# Substitutions in a nanobody against a ribonuclease 3 RNA-binding domain

The site posed a problem of mixed chemistry: a β-sheet face with glutamates set among hydrophobic side chains, an exposed strand edge, and a neighbouring helix bearing both polar and nonpolar groups. A binder had to cover the greasy patches without stranding the charges and hydrogen-bonding groups between them. The target was the double-stranded RNA-binding (DRBM) domain of ribonuclease 3 from Dehalococcoides mccartyi, and the binder was a nanobody. All structures and binding outcomes here were computed, and none was checked by experiment.

Target sequence: DYKSRLQELIQAQLQLTPRYRITNFSGPEHNRLFIAEVYAEDRVFAEGSGRSKKEAETNAAKVALQQFEN

Starting nanobody: QVQLVESGGGLVQAEGSLRLSCLVSGDIFNKTTWGWYRQAPGKQREFVARIFLDGVIEYADSVRGRFTISKDNSKKTLYLQMGSLQPEDTAVYYCRLVRLGIYWGQGTQVTVSS

Here is the predicted structure of the unmutated complex.
């Protein structure tokens, strides 16, 4: 679970708790694209997109994890 | 150290075209979401286009069909091909990326005359 893995990593390394928000959505009702950010305090770690809010958030978490794995 | 170097702006007549480039330094080209924003005089900076890590592309409604965002992995360069330019597209265009924080380029001026 990318969200759970990211939370453990960010809490361990930065002593912060990541949060998620949907910043935009577009497209017709049956083919909507959602955009999510994962952040803590005022710092945005990554963005992701998906066909649902949950997918967009999960993809944002996946991107953030890849940046820490470097 | 992440550096964003923008180029390709200039003066162009209405209905003309321009291609903006953003070269990213460092070893992060294929590990982030990045795109273009713009700021016209007296207005807030607004979203233009972006490419997500998985290749999904999003455009602002005002530029859909006229602008094309793309990237060239071999040159580590993000592009914005702008067609059918109108005076309302006049702005400073900024390259933006998100990698454990938000990074902006210095901007390149695009001026569209009637």
């Amino acid at each position: 679970d990318y969200k759970s893995r990211l939370q453990e990593l960010i809490q361990a390394q930065l002593q912060l708790t990541p949060r998620y928000r949907i910043t935009n959505f577009s497209g017709p009702e049956h083919n909507r694209l959602f955009i999510a950010e994962v952040y803590a305090e005022d710092r945005v770690f990554a963005e992701g997109s998906g066909r649902s809010k949950k997918e967009a958030e999960t993809n944002a978490a996946k991107v953030a994890l890849q940046q820490f794995e470097n | 150290q992440v550096q964003l170097v923008e180029s390709g702006g200039g003066l162009v007549q209405a209905e003309g075209s321009l291609r903006l480039s953003c070269l990213v330094s460092g070893d992060i080209f294929n590990k982030t979401t990045w795109g273009w924003y713009r700021q016209a005089p007296g207005k807030q900076r607004e979203f233009v286009a972006r490419i997500f890590l998985d290749g999904v592309i999003e455009y602002a409604d005002s530029v859909r069909g006229r602008f094309t965002i793309s990237k060239d992995n071999s040159k580590k360069t993000l592009y914005l091909q702008m067609g059918s330019l109108q005076p309302e597209d006049t702005a400073v265009y900024y390259c933006r990326l998100v990698r454990l924080g938000i990074y902006w380029g210095q901007g390149t001026q695009v001026t569209v005359s009637s």

Residues are numbered sequentially along each chain, not by an antibody scheme. Every substitution was in the binder, and each variant was built on and compared with the best design at that point, called the parent.

## The strand edge and the acidic centre

For the variant combining L53W, R99Y, L100V and G101S, predicted binding deteriorated sharply. In the parent, L53 had rested on target V63 and R99 on target Q67, while L100 and G101 paired their backbones with target F45 and V44. The variant could not be placed reliably on the target, so no single substitution could be blamed.

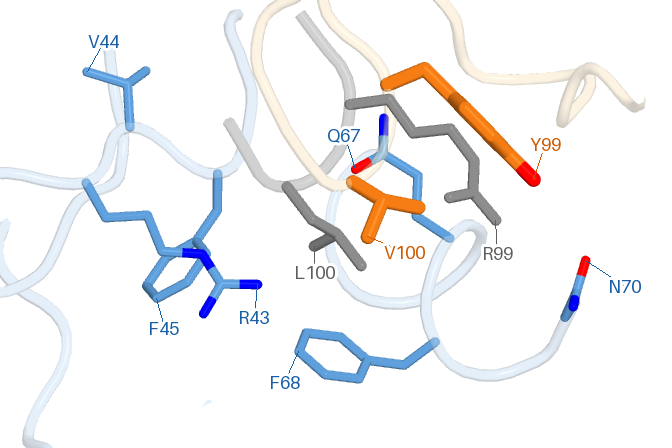
L100V and R99Y, laid onto the parent's pose near target R43, V44, F45, Q67 and F68, with old side chains gray, new ones orange and target residues blue. Dashes in these pictures mark polar contacts in a single prediction; the text follows the consensus of the predictions, so the two can differ.

Binding with R50Y, F52Y, R96N and G101W was predicted to worsen greatly, again without a dependable model of the complex. Binder R50 and R96 had both formed salt bridges to target E47, and F52 had covered target I35, E47, G48 and S49. Losing both positive charges was a plausible cause, but the changes at F52 and the strand-pairing G101 could also have contributed.

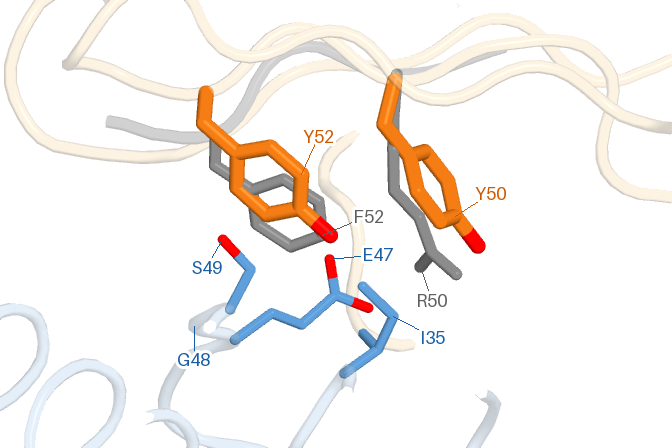
F52Y and R50Y, laid onto the parent's pose near target I35, E47, G48 and S49.

## The sheet face and the helix rim

Making E58V raised predicted binding. The glutamate had hydrogen-bonded to target N24 and leaned on I35, whereas valine lay against both L33 and I35. Binder Y59 and R64 gained hydrogen bonds to target S26, although binder V56 loosened its contact with L33. A shorter side chain may have let this flank settle more comfortably. The variant became the parent.

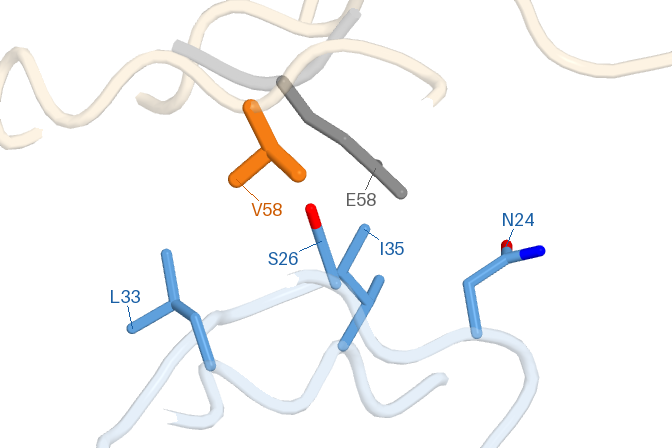
E58V beside target N24, S26, L33 and I35.

Modelled binding under T32A was preserved. Threonine and alanine alike only grazed target Q67, suggesting that the hydroxyl contributed little. Binder R99 gained hydrogen bonds to the backbone of target Q67 and N70 without evident benefit, and the parent was kept.

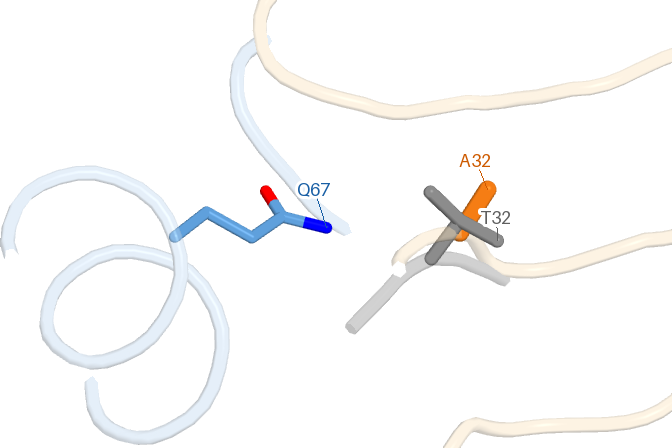
T32A near target Q67.

F52L was evaluated and was computed to bind far more weakly than the parent. Leucine still reached target I35, G48 and S49 but no longer E47. Binder V98 also lost touch with E47, and the bonds to target S26 disappeared; new bonds from binder R99 to target Q67 and N70 did not compensate. Glycine leaves a flat spot on a sheet, and a ring probably covered the area around G48 better than a branched chain.

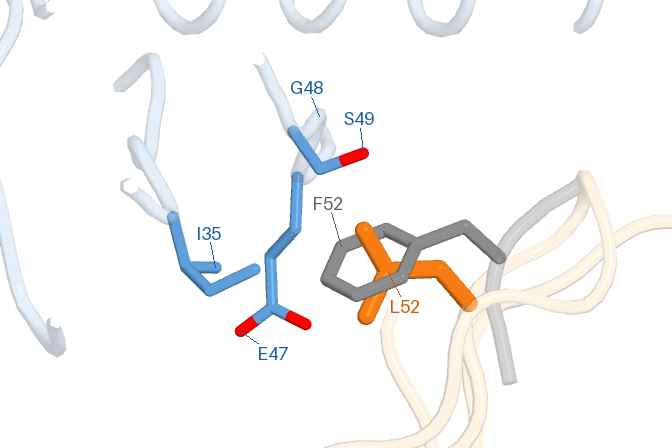
F52L over target I35, E47, G48 and S49.

With T32A, V56I, V58D and R99Y in place, the binder appeared in the model to outbind its parent. I56 sat against target L33, which valine had only brushed. D58 kept contact with target I35 but not L33, the bonds from binder Y59 and R64 to target S26 were lost, and Y99 lay along target Q67 as arginine had. A32 remained peripheral. Better coverage of L33 by I56 may have helped, but the gain belonged to the set, and all four substitutions were carried forward.

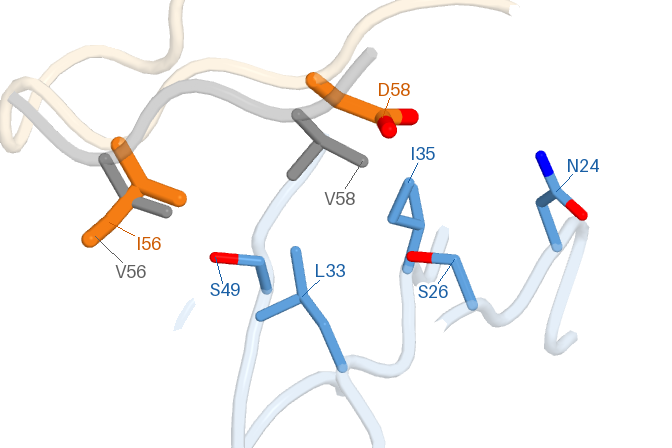
V58D and V56I near target N24, S26, L33, I35 and S49.

## The three loops around the central strand

For the variant with V98A, Y99W, L100F and G101L, predicted binding fell steeply. The parent's CDR3 had used V98 to cover target A46 and E47, Y99 to meet Q67, and L100 and G101 to pair with the strand edge. Shrinking one residue while enlarging the next three may have spoiled that fit, but no trustworthy pose emerged to show how.

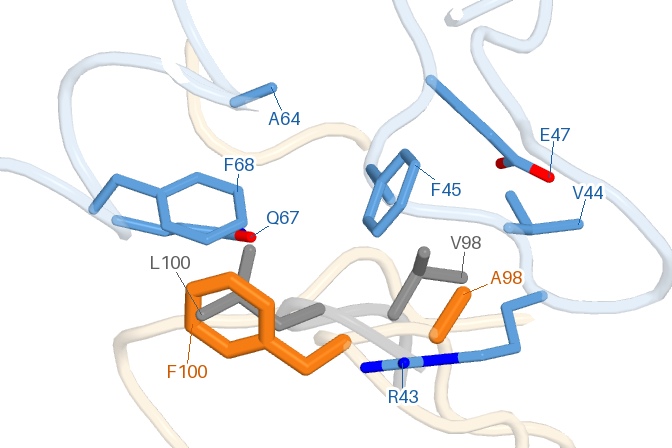
L100F and V98A near target R43, V44, F45, E47, Q67 and F68.

Binding with K31S was predicted to hold. Serine retained the backbone hydrogen bond to target Q67, added close contact with that residue and bonded to target N70. Binder Y99 also gained a bond to the Q67 backbone. Such exposed hydrogen bonds compete with water, which may explain why they brought no advantage. K31 stayed.

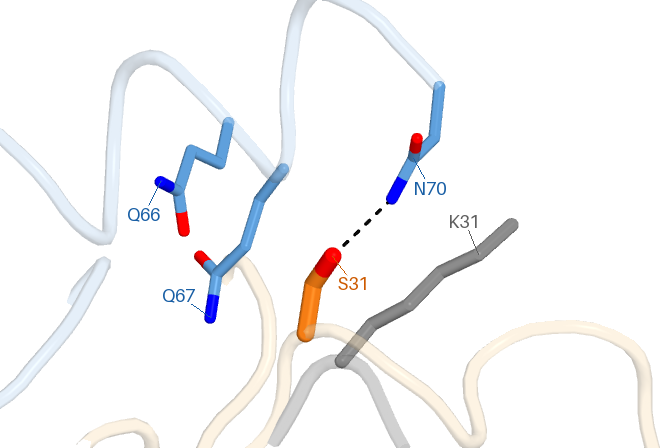
K31S beside target Q66, Q67 and N70.

Introducing T33V, L53I, I56V and G101A lowered predicted binding. Each new residue kept its predecessor's target partner: E47, V63, L33 and the V44 backbone, respectively. The only contact lost was between binder D58 and target I35, so the contacts offered little explanation and singled out none of the four.

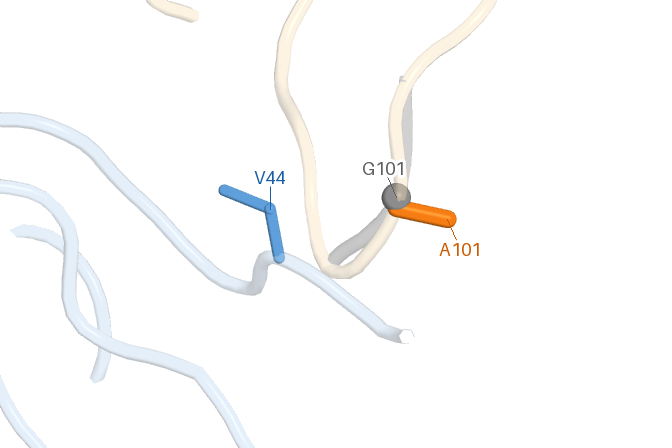
G101A beside target V44.

Computed binding under F52L, now in the parent carrying I56 and D58, was impaired, though less severely than before. This time leucine kept target E47, G48 and S49 and gave up I35, while binder D58 gained a hydrogen bond to target N24. In both backgrounds, leucine seemed unable to span everything the ring covered.

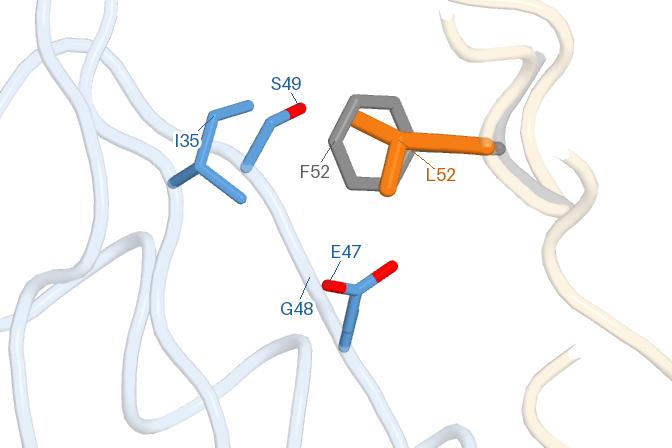
F52L in the later parent, over target I35, E47, G48 and S49.

L100Y was evaluated and was expected to bind more weakly than the parent. Tyrosine kept the backbone bonds to target R43, F45 and Q67 and still touched F45 and F68, but it leaned against R43 instead of Q67. Binder K31 and V98 both lost their backbone hydrogen bonds to target Q67. The rigid ring may have disturbed the loops' arrangement around that glutamine.

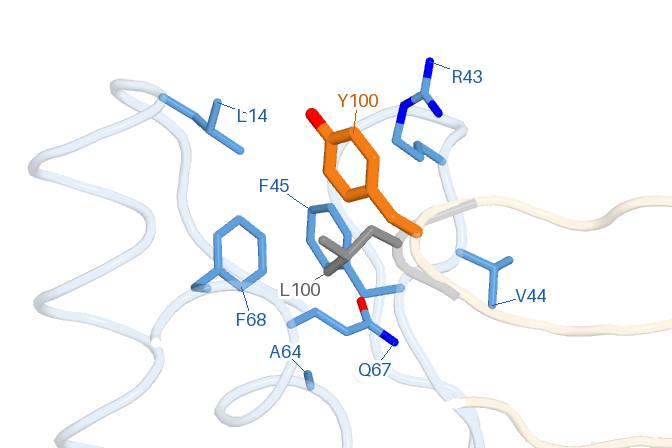
L100Y among target L14, R43, V44, F45, Q67 and F68.

With F52L, I56A, L100Y and G101Y in place, the binder was predicted to underperform the parent badly, and its position on the target was unresolved. F52L and L100Y had each been unfavourable alone. I56A also shortened the side chain covering target L33, and G101Y put a ring where the loop paired with target V44, but their separate effects were unknown.

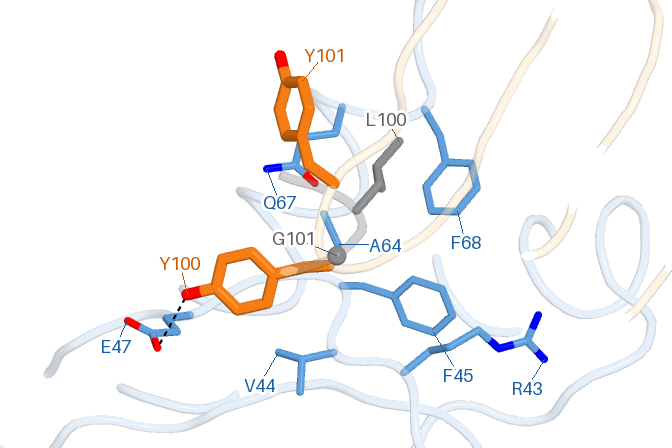
L100Y and G101Y near target R43, V44, F45, E47, Q67 and F68.

## CDR3 from base to tip

For the R96L variant, predicted binding deteriorated markedly. In this parent the arginine formed salt bridges with both target E37 and E47, whereas leucine made no consistent contact with the target. A short, neutral side chain could supply neither the reach nor the countercharge that these carboxylates seemed to need.

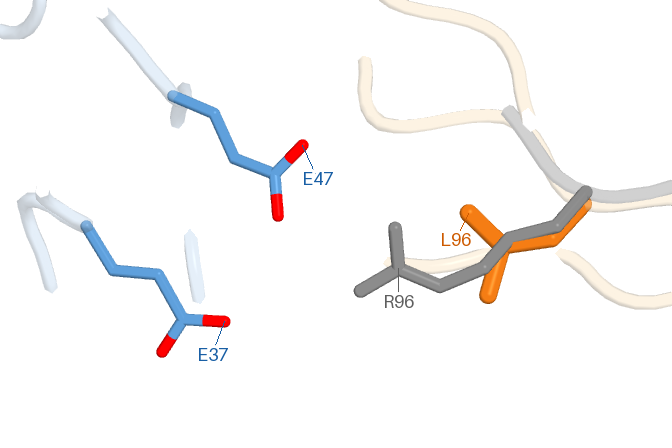
R96L near target E37 and E47.

Binding with V98Y was predicted to worsen. Tyrosine kept valine's contacts with target A46, E47 and Q67, extended to V44 and E37, and hydrogen-bonded to E37. Binder D58 also gained a bond to target S26. However, binder R96 lost its salt bridge to E37, suggesting that the larger residue had displaced a more valuable interaction.

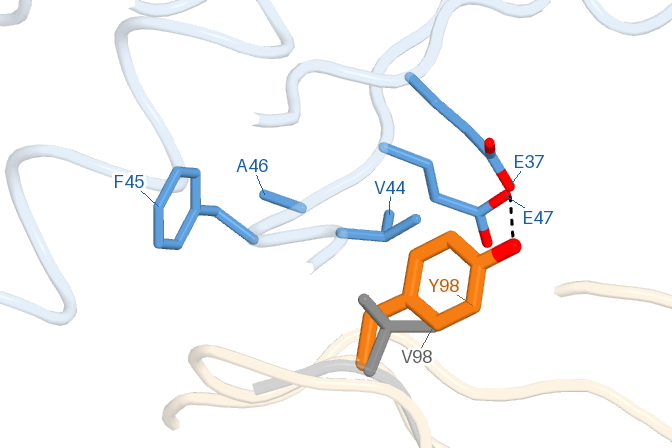
V98Y beside target E37, V44, F45, A46 and E47.

Making R96I sent predicted binding far down. Like leucine, isoleucine had no lasting contact with the target, so both salt bridges were gone, and binder T33 also slipped off target E47. Similar results from two differently branched residues pointed to the missing arginine as the cause.

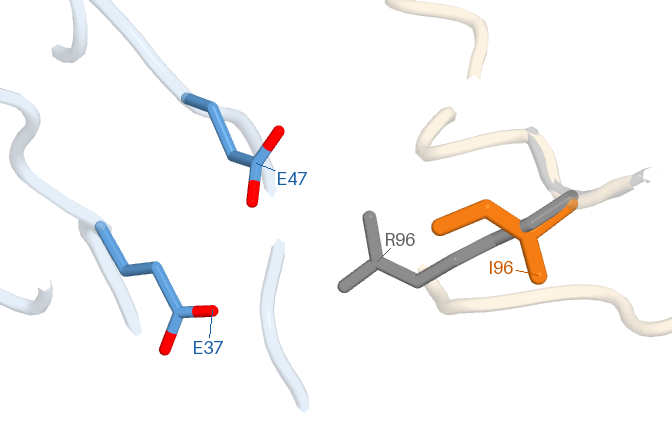
R96I near target E37 and E47.

Modelled binding under L100R was essentially unchanged. Arginine kept the backbone bonds to target R43, F45 and Q67, lay against Q67 and F68, and added a hydrogen bond to the Q67 backbone, while giving up side-chain contact with F45. Its flexible aliphatic stem probably stood in for leucine, preserving the fit against Q67 that tyrosine had lost. L100 was retained.

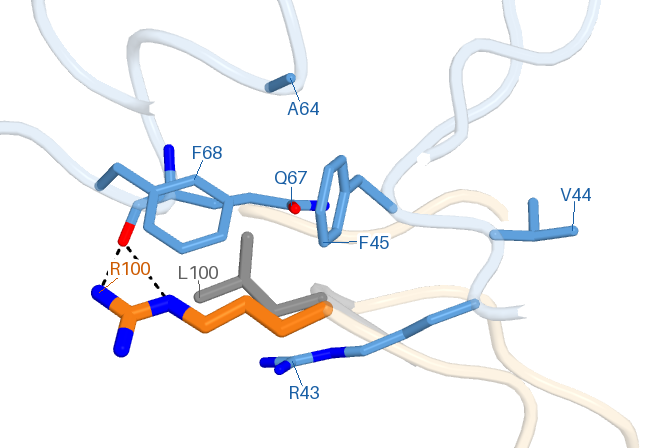
L100R among target R43, V44, F45, Q67 and F68.

## The CDR2 turn

I56S was evaluated and was computed to bind more weakly than the parent. Serine formed a hydrogen bond to target S49 but abandoned the contact with L33. The polar bond apparently did not make up for uncovering that hydrophobic side chain.

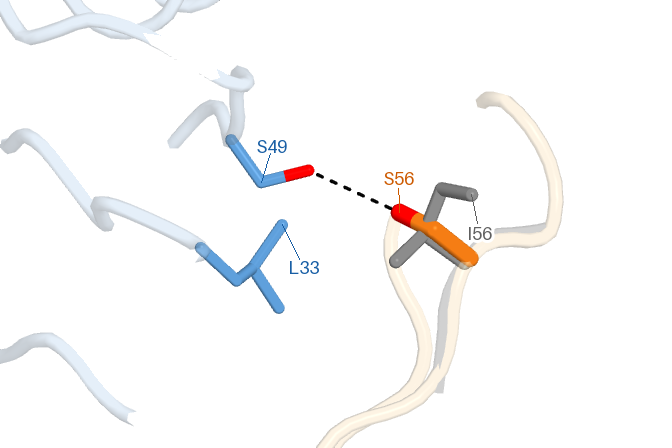
I56S near target L33 and S49.

With L53V in place, the binder appeared in the model to outbind the parent. Both leucine and valine rested on target V63, so the contacts did not explain the gain. The shorter side chain may have fitted more easily against the helix. The substitution was kept.

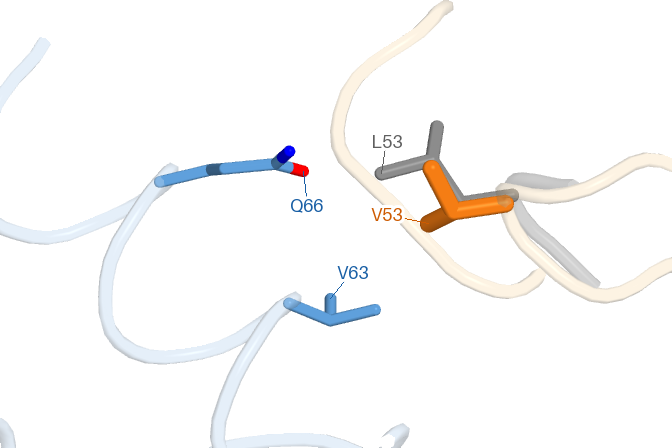
L53V beside target V63 and Q66.

## The resulting interface

The L53V variant was the best design overall, with a confidently modelled interface and far better predicted binding than the starting nanobody. It differed from the start by T32A, L53V, V56I, E58D (by way of valine) and R99Y. In its model, binder D58 hydrogen-bonded to target S26.

Final nanobody: QVQLVESGGGLVQAEGSLRLSCLVSGDIFNKATWGWYRQAPGKQREFVARIFVDGIIDYADSVRGRFTISKDNSKKTLYLQMGSLQPEDTAVYYCRLVYLGIYWGQGTQVTVSS

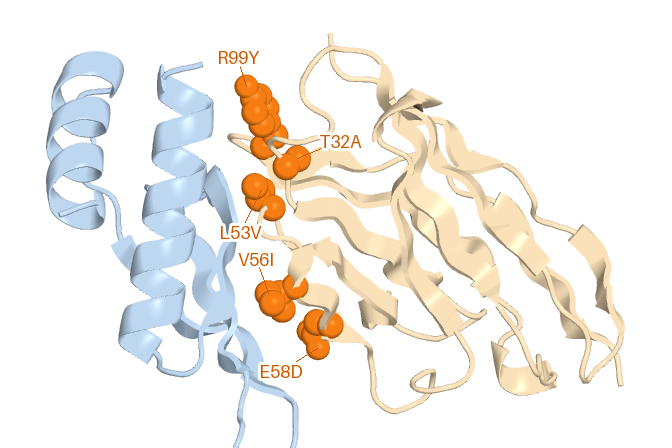
The final complex, with the target pale blue, the binder pale orange and side chains that differ from the start shown as orange spheres.

The predictions favoured positive charge opposite the target's acidic centre. Arginine at binder position 96, paired with target E47 and sometimes E37, was the clearest requirement. Binder R50 shared E47 but was never changed alone. On the neighbouring sheet they favoured phenylalanine at binder 52, across target I35 and E47 to S49, and a hydrophobic residue such as isoleucine at 56, against target L33. Valine was preferred to leucine at binder 53, facing target V63. Both improvements involving binder 58 used a side chain shorter than glutamate, though aspartate was only tried with other substitutions.

Along the strand edge, the predictions favoured a compact valine at binder 98 and leucine or arginine at 100, with the CDR3 backbone bonded to target V44, F45 and Q67. Glycine remained the cautious choice at binder 101: every variant replacing it fared worse, although each carried other changes. Binder positions 31 and 32 tolerated smaller residues. The changes to avoid, on these predictions, were an aliphatic residue at 96, leucine at 52, serine at 56 and tyrosine at 98 or 100, even where they added a hydrogen bond.